User: The target is the TOMM leader peptide-binding protein: MRLRALPAQLVRIDDGVVVVRGCTEIRIVGERAEETVREVWSMAAAAPVTLEEIVAQYAQPDRASVEQLARKLVERRILVEAESPSGQVAAERGVESSLEIFYWHFGLTEREATSQLNERKLVIIGVNAVSRQLAAALAEANLENFEVVDYALVRNQRLFGLDTEVQLANWPGACRPPARYESWRELSDPGTIDCLIATSDHGATSALLEWNRFALGHGIGFLPIVLRRMVGYIGPFVVPGETACYECLCARENAHLHDHEVLRASEELAPYRQAVSGFFPSMGSILGDIAALELVKFYTGRMPYKVGNLIEVSLLAPSLNSRKVLRVPRCRACAPIMTRSSHSLERADFMPGSQFVAGEQRPEAILQAARERFAGKDDL

The starting design is a 64-residue minibinder: GIIIDTTFPAFVPHPDDGEGEFGFVREILEIDPDADPDGDSDSAWRRSMIFHALDGRTQELPVN

A model of the two together, with the target as the first chain:
């Protein structure tokens, strides 16, 4: 088995060395620890080497200690199998991306994560300050299998010219232009959509309730994102048949009934409401960036993700809070789907984009994967 | 002897809801170079693993 070193910083300290990669820090204390670690790392960085070849460079009294040190660097994935995905990335010359090191923490390469993300079909409803940054953030993460749909009730008219086309200066250049709703509606097949993300930078509660019902009716994952009264609301991330939905959230906010009625009446009068809404530009961007990260966490399946939670961002405080949304037992949108019938289980199995691993296996799998990746005699 | 003090990010089970929790694991491994490494015992090694949640809570993890 040939080993290759991943890029790491080796920091000399008084009584040893610290090996740093991302958020992992390995402090090794001992006589000649810094010299030995640096030599072992350097051998595997220069070319693929076996553990036996590393150990052979040392006198017999030292070989047992060197082997144990090298095995620890393998266990913590500083040294990796040269033919593994990580070893193949390390063989390529060049500056390693931040995203590569981010995914390394979770046992993925950037290429693997990108492939998994692009297996999912996402549809973003609305052209507004939230979706603009969400699209930019997804593109930056190399997730390209998404569409943005211009839905009039959640449109931020300030991004458009007089001809109802989004102006290029107001949309990320790396992203395709938004689709017209009527064209998208005629051509789309809901059975191919893994997640629908409905966005608004001015409230539009009734529009999001409609999309919530659409997603539930088709067994599509649903993520509502709303900037309203300079407060950001991301979620709940709805898994049909398993979590509370957006209508549950709205019903639980009983103190907002009067605001809901005013907002509904305002939306029915015209799309004019957006024109009288105002917020600082970064407020929409912050929500877009948070949502992009939540989608990456969910669809790579290597990071715990809390479906059914609402992230509330008080943008002027500032503060951020995440809480579980409690189901409304008689919710008209999701209660018919919440039965414990095989329908709920079939929908979860039918939604290939859902990689939520309920409960105990995900965290334990992370720890077990680390141990198995570096399995040898566990004398360490 | 040699001391290896490793801190790395991890997700561990949350006992109340079964979802993972992000934090950092600190593993301290102390190696006695005079012990017989060919032995079948962990007597040459002392290992502890502690999970540190972001809110400051700690949890001992099982070691093998």
């Amino acid at each position: 088995m040939r080993l290759r070193a991943l890029p790491a910083q080796l920091v000399r300290i008084d009584d040893g060395v610290v090996v740093v990669r991302g958020c992992t820090e390995i402090r090794i204390v001992g006589e000649r620890a810094e010299e030995t670690v640096r030599e072992v790392w350097s051998m595997a960085a220069a070319a693929p080497v076996t553990l036996e070849e590393i150990v052979a460079q040392y006198a017999q009294p030292d070989r047992a200690s060197v082997e144990q040190l090298a095995r620890k660097l393998v266990e913590r994935r500083i040294l990796v199998e040269a033919e593994s995905p990580s070893g193949q990335v390390a063989a390529e010359r060049g500056v390693e991306s931040s995203l590569e090191i981010f995914y390394w923490h979770f046992g993925l390469t950037e290429r693997e994560a990108t492939s998994q993300l692009n297996e999912r079909k996402l549809v973003i409803i609305g052209v507004n300050a939230v979706s603009r940054q969400l699209a930019a953030a997804l593109a930056e993460a190399n997730l390209e299998n998404f569409e943005v749909v211009d839905y009039a009730l959640v449109r931020n008219q300030r991004l458009f010219g007089l001809d109802t086309e989004v102006q290029l200066a107001n949309w990320p250049g790396a992203c395709r232009p938004p689709a017209r709703y009527e064209s998208w509606r005629e051509l789309s097949d809901p059975g191919t959509i893994d997640c629908l993300i409905a966005t608004s930078d001015h409230g539009a509660t009734s529009a999001l309730l409609e999309w919530n019902r659409f997603a539930l009716g088709h067994g599509i994952g649903f993520l509502p994102i709303v900037l309203r009264r300079m407060v950001g609301y991301i979620g709940p991330f709805v898994v049909p048949g398993e979590t509370a939905c957006y209508e549950c959230l709205c019903a639980r906010e009983n103190a907002h009934l009067h605001d809901h009625e005013v907002l509904r009446a305002s939306e029915e009068l015209a799309p004019y409401r957006q024109a009288v809404s105002g917020f600082f530009p970064s407020m929409g961007s912050i929500l877009g960036d948070i949502a992009a990260l939540e989608l990456v966490k969910f669809y790579t399946g290597r990071m715990p993700y809390k479906v059914g939670n609402l992230i509330e961002v008080s943008l002027l405080a500032p503060s951020l809070n995440s809480r579980k949304v409690l189901r409304v037992p008689r919710c008209r949108a999701c209660a018919p789907i919440m039965t414990r019938s095989s329908h709920s289980l079939e929908r979860a199995d039918f939604m290939p984009g859902s990689q939520f691993v309920a409960g105990e296996q995900r965290p334990e799998a992370i720890l077990q994967a680390a141990r198995e990746r570096f399995a040898g005699k566990d004398d360490l | 002897g040699i001391i290896i003090d490793t801190t790395f990010p991890a997700f561990v089970p949350h006992p109340d809801d079964g979802e993972g929790e992000f934090g950092f694991v600190r593993e301290i491994l102390e190696i006695d170079p005079d012990a017989d490494p060919d032995g079948d015992s962990d007597s040459a090694w002392r290992r502890s693993m502690i999970f540190h949640a972001l809110d400051g809570r700690t949890q001992e993890l099982p070691v093998n």

Where do they meet?

Expert: All structures and binding effects here are computed predictions, not measurements. The binder's first strand pairs with a target strand, with backbone hydrogen bonds from Ile3, Asp5 and Thr7 to target Val29, Arg27 and Glu25. Binder Thr6 and Phe8 rest against target Arg76, and binder Phe11 against target Pro304. On the second strand, binder Glu27 forms salt bridges with target Lys72 and Arg76.

User: With Phe8Val/Leu29Lys, does the binder hold on any differently?

Expert: Yes, it is predicted to lose hold. Binder Phe8 lies against target Thr24 and Arg76, while second-strand Leu29 grazes target Lys72. The mutant cannot be placed reliably. Valine may be too short, or the new lysine repelled, but neither swap is isolated. The starting design remains the incumbent.

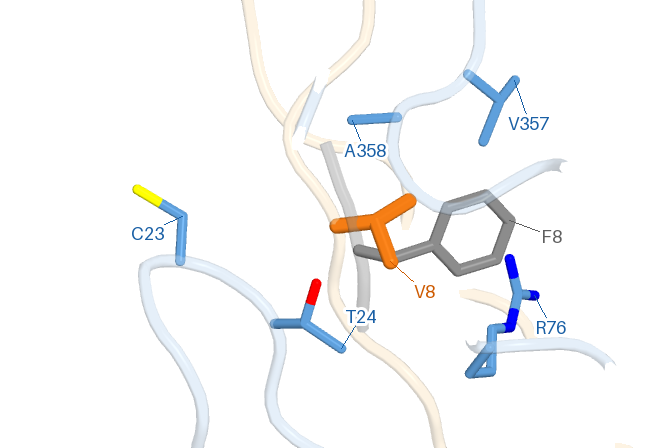
Phe8Val near target Thr24 and Arg76, with the old side chain gray, the new one orange and target residues blue. Only one of the repeated predictions is pictured each time, with dashes for its possible hydrogen bonds; a bond that most other predictions lack is treated as absent in the text.

User: Does Ile2Leu/Gly39Asp make the binder less sticky?

Expert: No, it is predicted to be stickier, and becomes the incumbent. Both swaps sit in loops. Binder residue 2 still brushes target Ile28 and Val29, and trades Ser65 for Leu69 as the pose shifts. Binder residue 39 has no stable contact either way. Leucine may suit that hydrophobic patch, though either swap could be responsible.

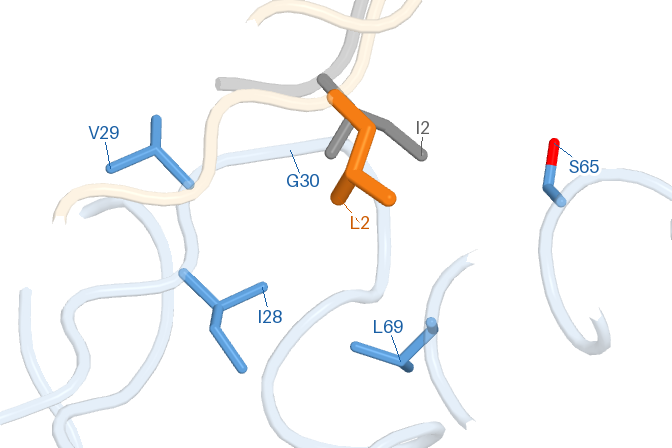
Ile2Leu near target Ile28, Val29, Ser65 and Leu69.

User: How does Phe11Tyr/Glu19Val fare against the incumbent?

Expert: Far worse, by prediction. In the incumbent, Phe11 nestles among target Phe106, Met303, Pro304 and Phe356. In a shifted pose, tyrosine keeps only Pro304 and adds target Pro352, suggesting its hydroxyl fits poorly in this nonpolar cluster. On the second strand, Glu19 skims target Tyr305 and Lys306; valine skims only the lysine and lacks a complementary charge, which may also matter.

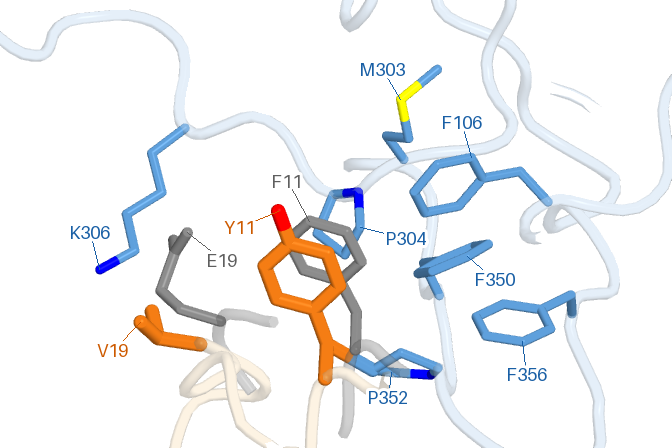
Phe11Tyr/Glu19Val near target Phe106, Met303, Pro304, Lys306 and Phe356.

User: Is Thr6Ile expected to enhance or reduce affinity?

Expert: It is expected to reduce it sharply. Binder Thr6 leans on target Arg76 from the paired strand, and the mutant has no dependable pose. Both side chains are beta-branched, so threonine's smaller size or its hydroxyl may be what suits this spot.

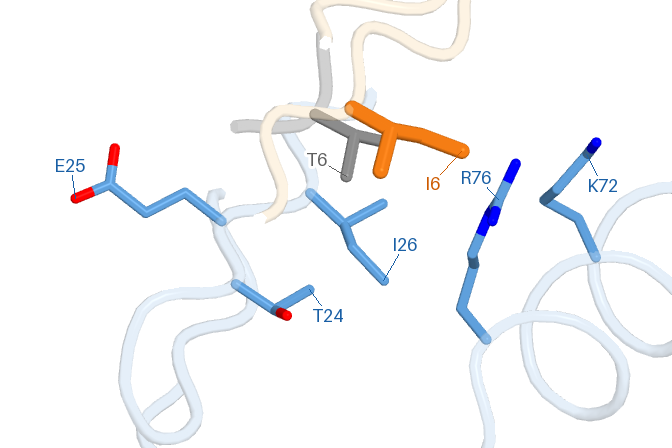
Thr6Ile near target Ile26, Lys72 and Arg76.

User: Does Leu2Thr/Phe24Trp change the binder's hold?

Expert: Yes, the predicted hold is much weaker. Binder Leu2 lightly touches target Ile28, Val29 and Leu69, and second-strand Phe24 sits against target Cys23. The mutant's placement is uncertain. Threonine may be too polar for its patch, or tryptophan too bulky.

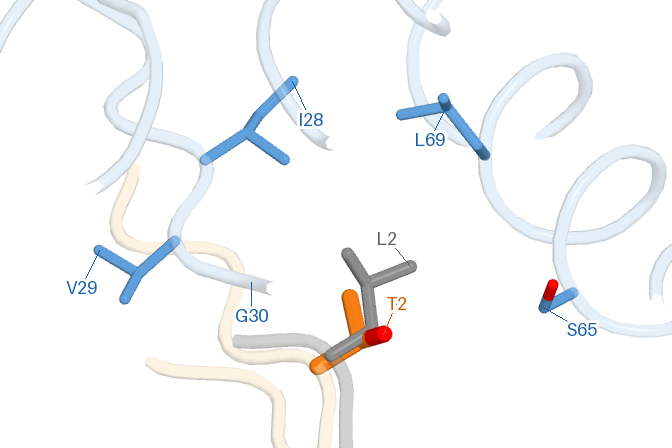
Leu2Thr near target Ile28, Val29 and Leu69.

User: Is the Leu2Met/Pro62His mutant less sticky?

Expert: Yes, it is modelled as less sticky. Methionine packs against target Ile28 and Leu69, which leucine only brushes, while binder loop residue 62 has no lasting contact before or after. As the pose shifts, binder Phe8 gains target Pro352 and Gly353, and binder Val12 gains target Phe350, but binder Phe11 loses target Met303. That loss may outweigh the added packing.

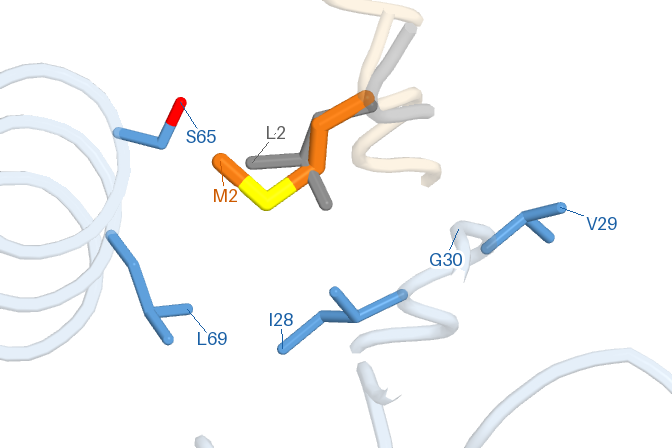
Leu2Met near target Ile28 and Leu69.

User: How does Ile3Arg/Thr6Ile compare with the incumbent?

Expert: It is predicted to fare worse. Binder residue 3 keeps its hydrogen bond to target Val29, which needs only the backbone. In a shifted pose, binder Ile6 retains target Arg76 and adds Ile26. These contacts don't explain the decline, although it agrees with the result for Thr6Ile alone.

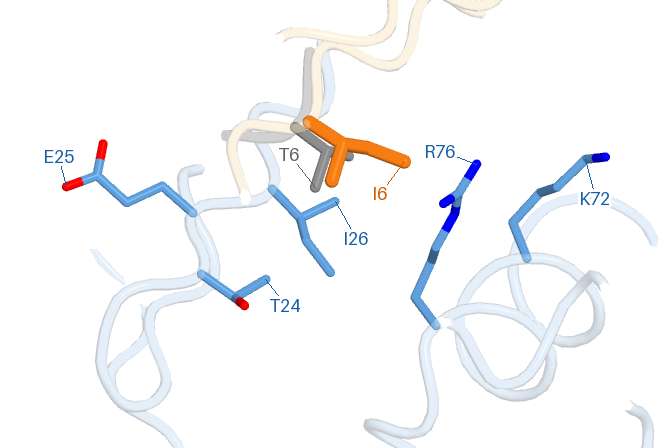
Thr6Ile near target Ile26 and Arg76.

User: Should Phe8Tyr/Phe24Asn raise or lower affinity?

Expert: It is expected to lower it. Binder Tyr8 keeps target Thr24 but loses Arg76, and the small, polar Asn24 gives up target Cys23. The pose moves: binder Thr6 gains target Ile26, while binder Phe11 loses target Phe106 and Met303. Reduced aromatic packing is a plausible cause, through either swap.

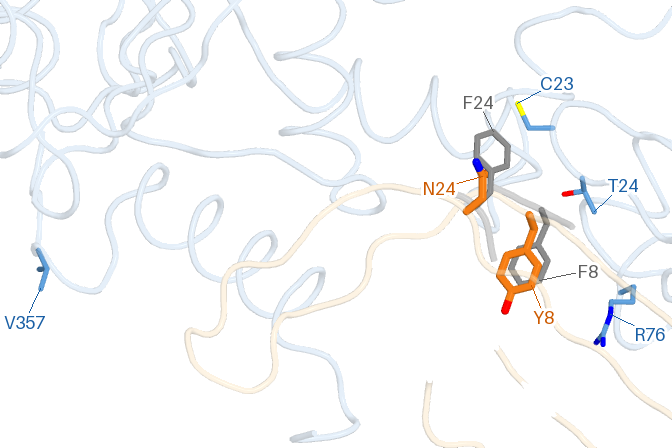
Phe8Tyr/Phe24Asn near target Cys23, Thr24 and Arg76.

User: If we swap in Gly20Leu, does the binder hold on differently?

Expert: Yes, it is predicted to hold on better. Second-strand Gly20 scarcely reaches target Pro304, whereas leucine packs against it as the pose adjusts. The added side chain probably buries nonpolar surface that glycine leaves open. This mutant becomes the incumbent.

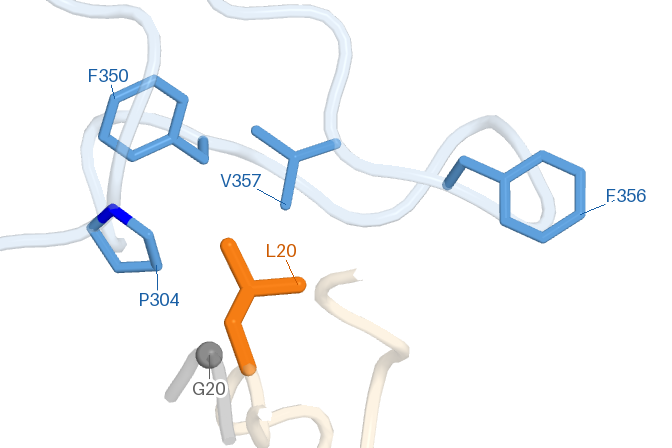
Gly20Leu near target Pro304 and Phe356.

User: Does the binder become less sticky with Glu27Asp/Ile31Arg?

Expert: No, it is computed to be stickier, so both second-strand swaps carry forward. Binder Glu27 bridges to target Lys72 and Arg76; in the shifted pose, the shorter aspartate keeps only Lys72 and sits near the like charge of target Glu75. Binder Arg31 grazes target Ala64 and Ser65, where isoleucine has no stable contact. These contacts don't readily explain the gain.

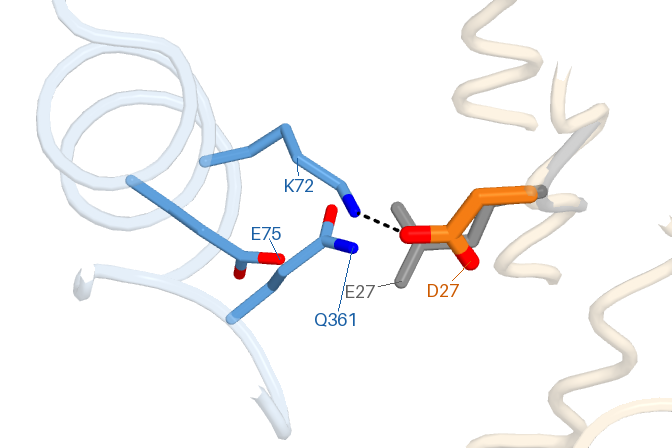
Glu27Asp near target Lys72 and Glu75, with the old binder laid onto the new pose.

User: How does Asp27Gly/Arg31Ser fare against that incumbent?

Expert: Much worse, in the prediction. The pose shifts, and both the salt bridge to target Lys72 and the light touch on target Ala64 and Ser65 disappear. Losing the charge pair may matter, and glycine may also loosen the strand, but the swaps aren't separated.

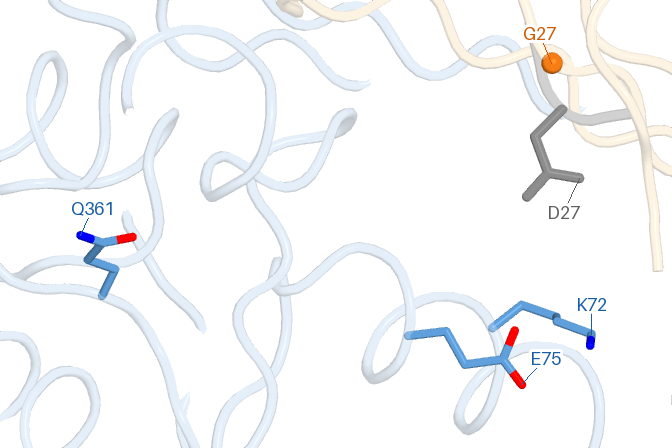
Asp27Gly near target Lys72 and Glu75.

User: Is Asn64Ile expected to be affinity-enhancing or affinity-reducing?

Expert: It is expected to be neither. The binder's last residue makes no persistent contact in either form. A pose shift brings binder Asp42 near the like charge of target Glu75, without evident cost. The incumbent stays.

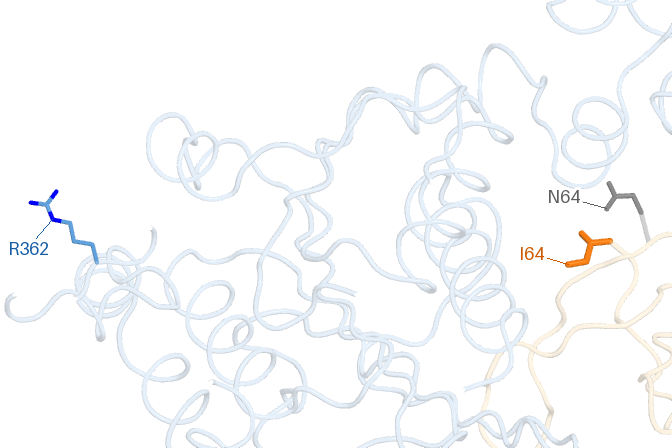
Asn64Ile with target Arg362.

User: Does Leu2Asp/Asp17Pro alter the binder's hold?

Expert: Yes, it is predicted to lose a great deal of hold. The incumbent's Leu2 rests on target Ser65, whereas aspartate only skims target Val29 and Gly30. In a binder loop, proline removes Asp17's backbone hydrogen bond to target Lys377. The shifted binder sets Ile3 on target Val29 and Asp40 on target Ala64, but its Phe11 loses target Met303. Charge beside a hydrophobic patch, or a constrained loop, could be the cause.

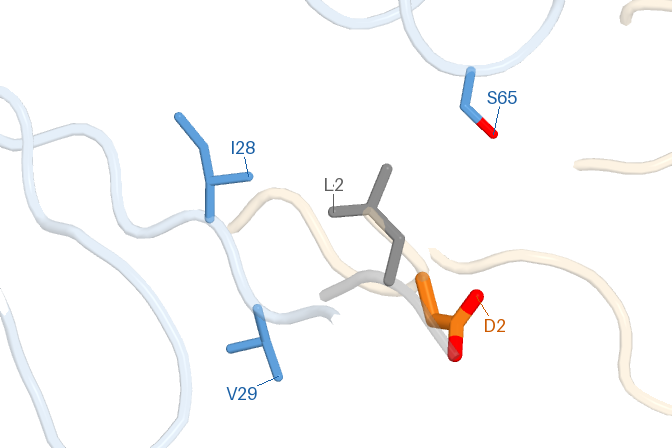
Leu2Asp near target Ile28, Val29 and Ser65.

User: Is the binder less sticky with Glu19Asp/Pro37Asp?

Expert: No, it is modelled as about equally sticky, so the incumbent stays. Either acid at binder position 19 forms a salt bridge with target Lys306, with aspartate also packing against it. Binder loop residue 37 rests on target Pro61 either way, and binder Thr6 gains target Ile26. The preserved contacts probably account for the tie.

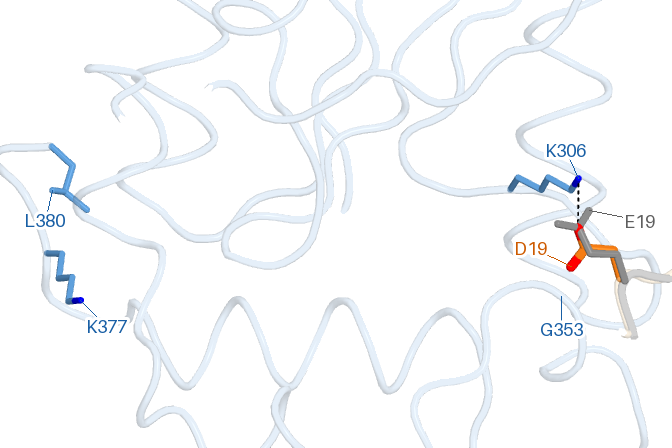
Glu19Asp near target Lys306 and Lys377.

User: Which design is best overall?

Expert: The incumbent carrying Ile2Leu/Gly20Leu/Glu27Asp/Ile31Arg/Gly39Asp, which is predicted to bind far better than the start. Its sequence is: GLIIDTTFPAFVPHPDDGELEFGFVRDILERDPDADPDDDSDSAWRRSMIFHALDGRTQELPVN

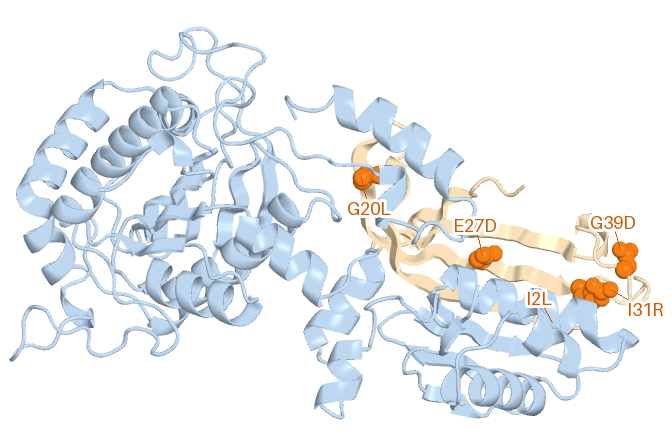
The whole final complex, target pale blue and binder pale orange, with side chains that differ from the start as orange spheres.

User: What does this target want from a binder?

Expert: The predictions favor backbone pairing through binder positions 3, 5 and 7, with threonine at 6 against target Arg76. Around that strand they favor nonpolar packing: binder Phe8 on target Thr24 and Arg76, Phe24 on target Cys23, Phe11 in the cluster around target Met303, and Leu20 on target Pro304 and Phe356. They also favor leucine at binder position 2, acids at 19 and 27 facing target Lys306 and Lys72, and Asp17's backbone bond to target Lys377.

They disfavor isoleucine at 6, and mutants that replace those phenylalanines, make position 2 polar or remove those acids. Among these preferences, only Thr6 and Leu20 rest on single swaps; the others are inferred from contacts and paired changes.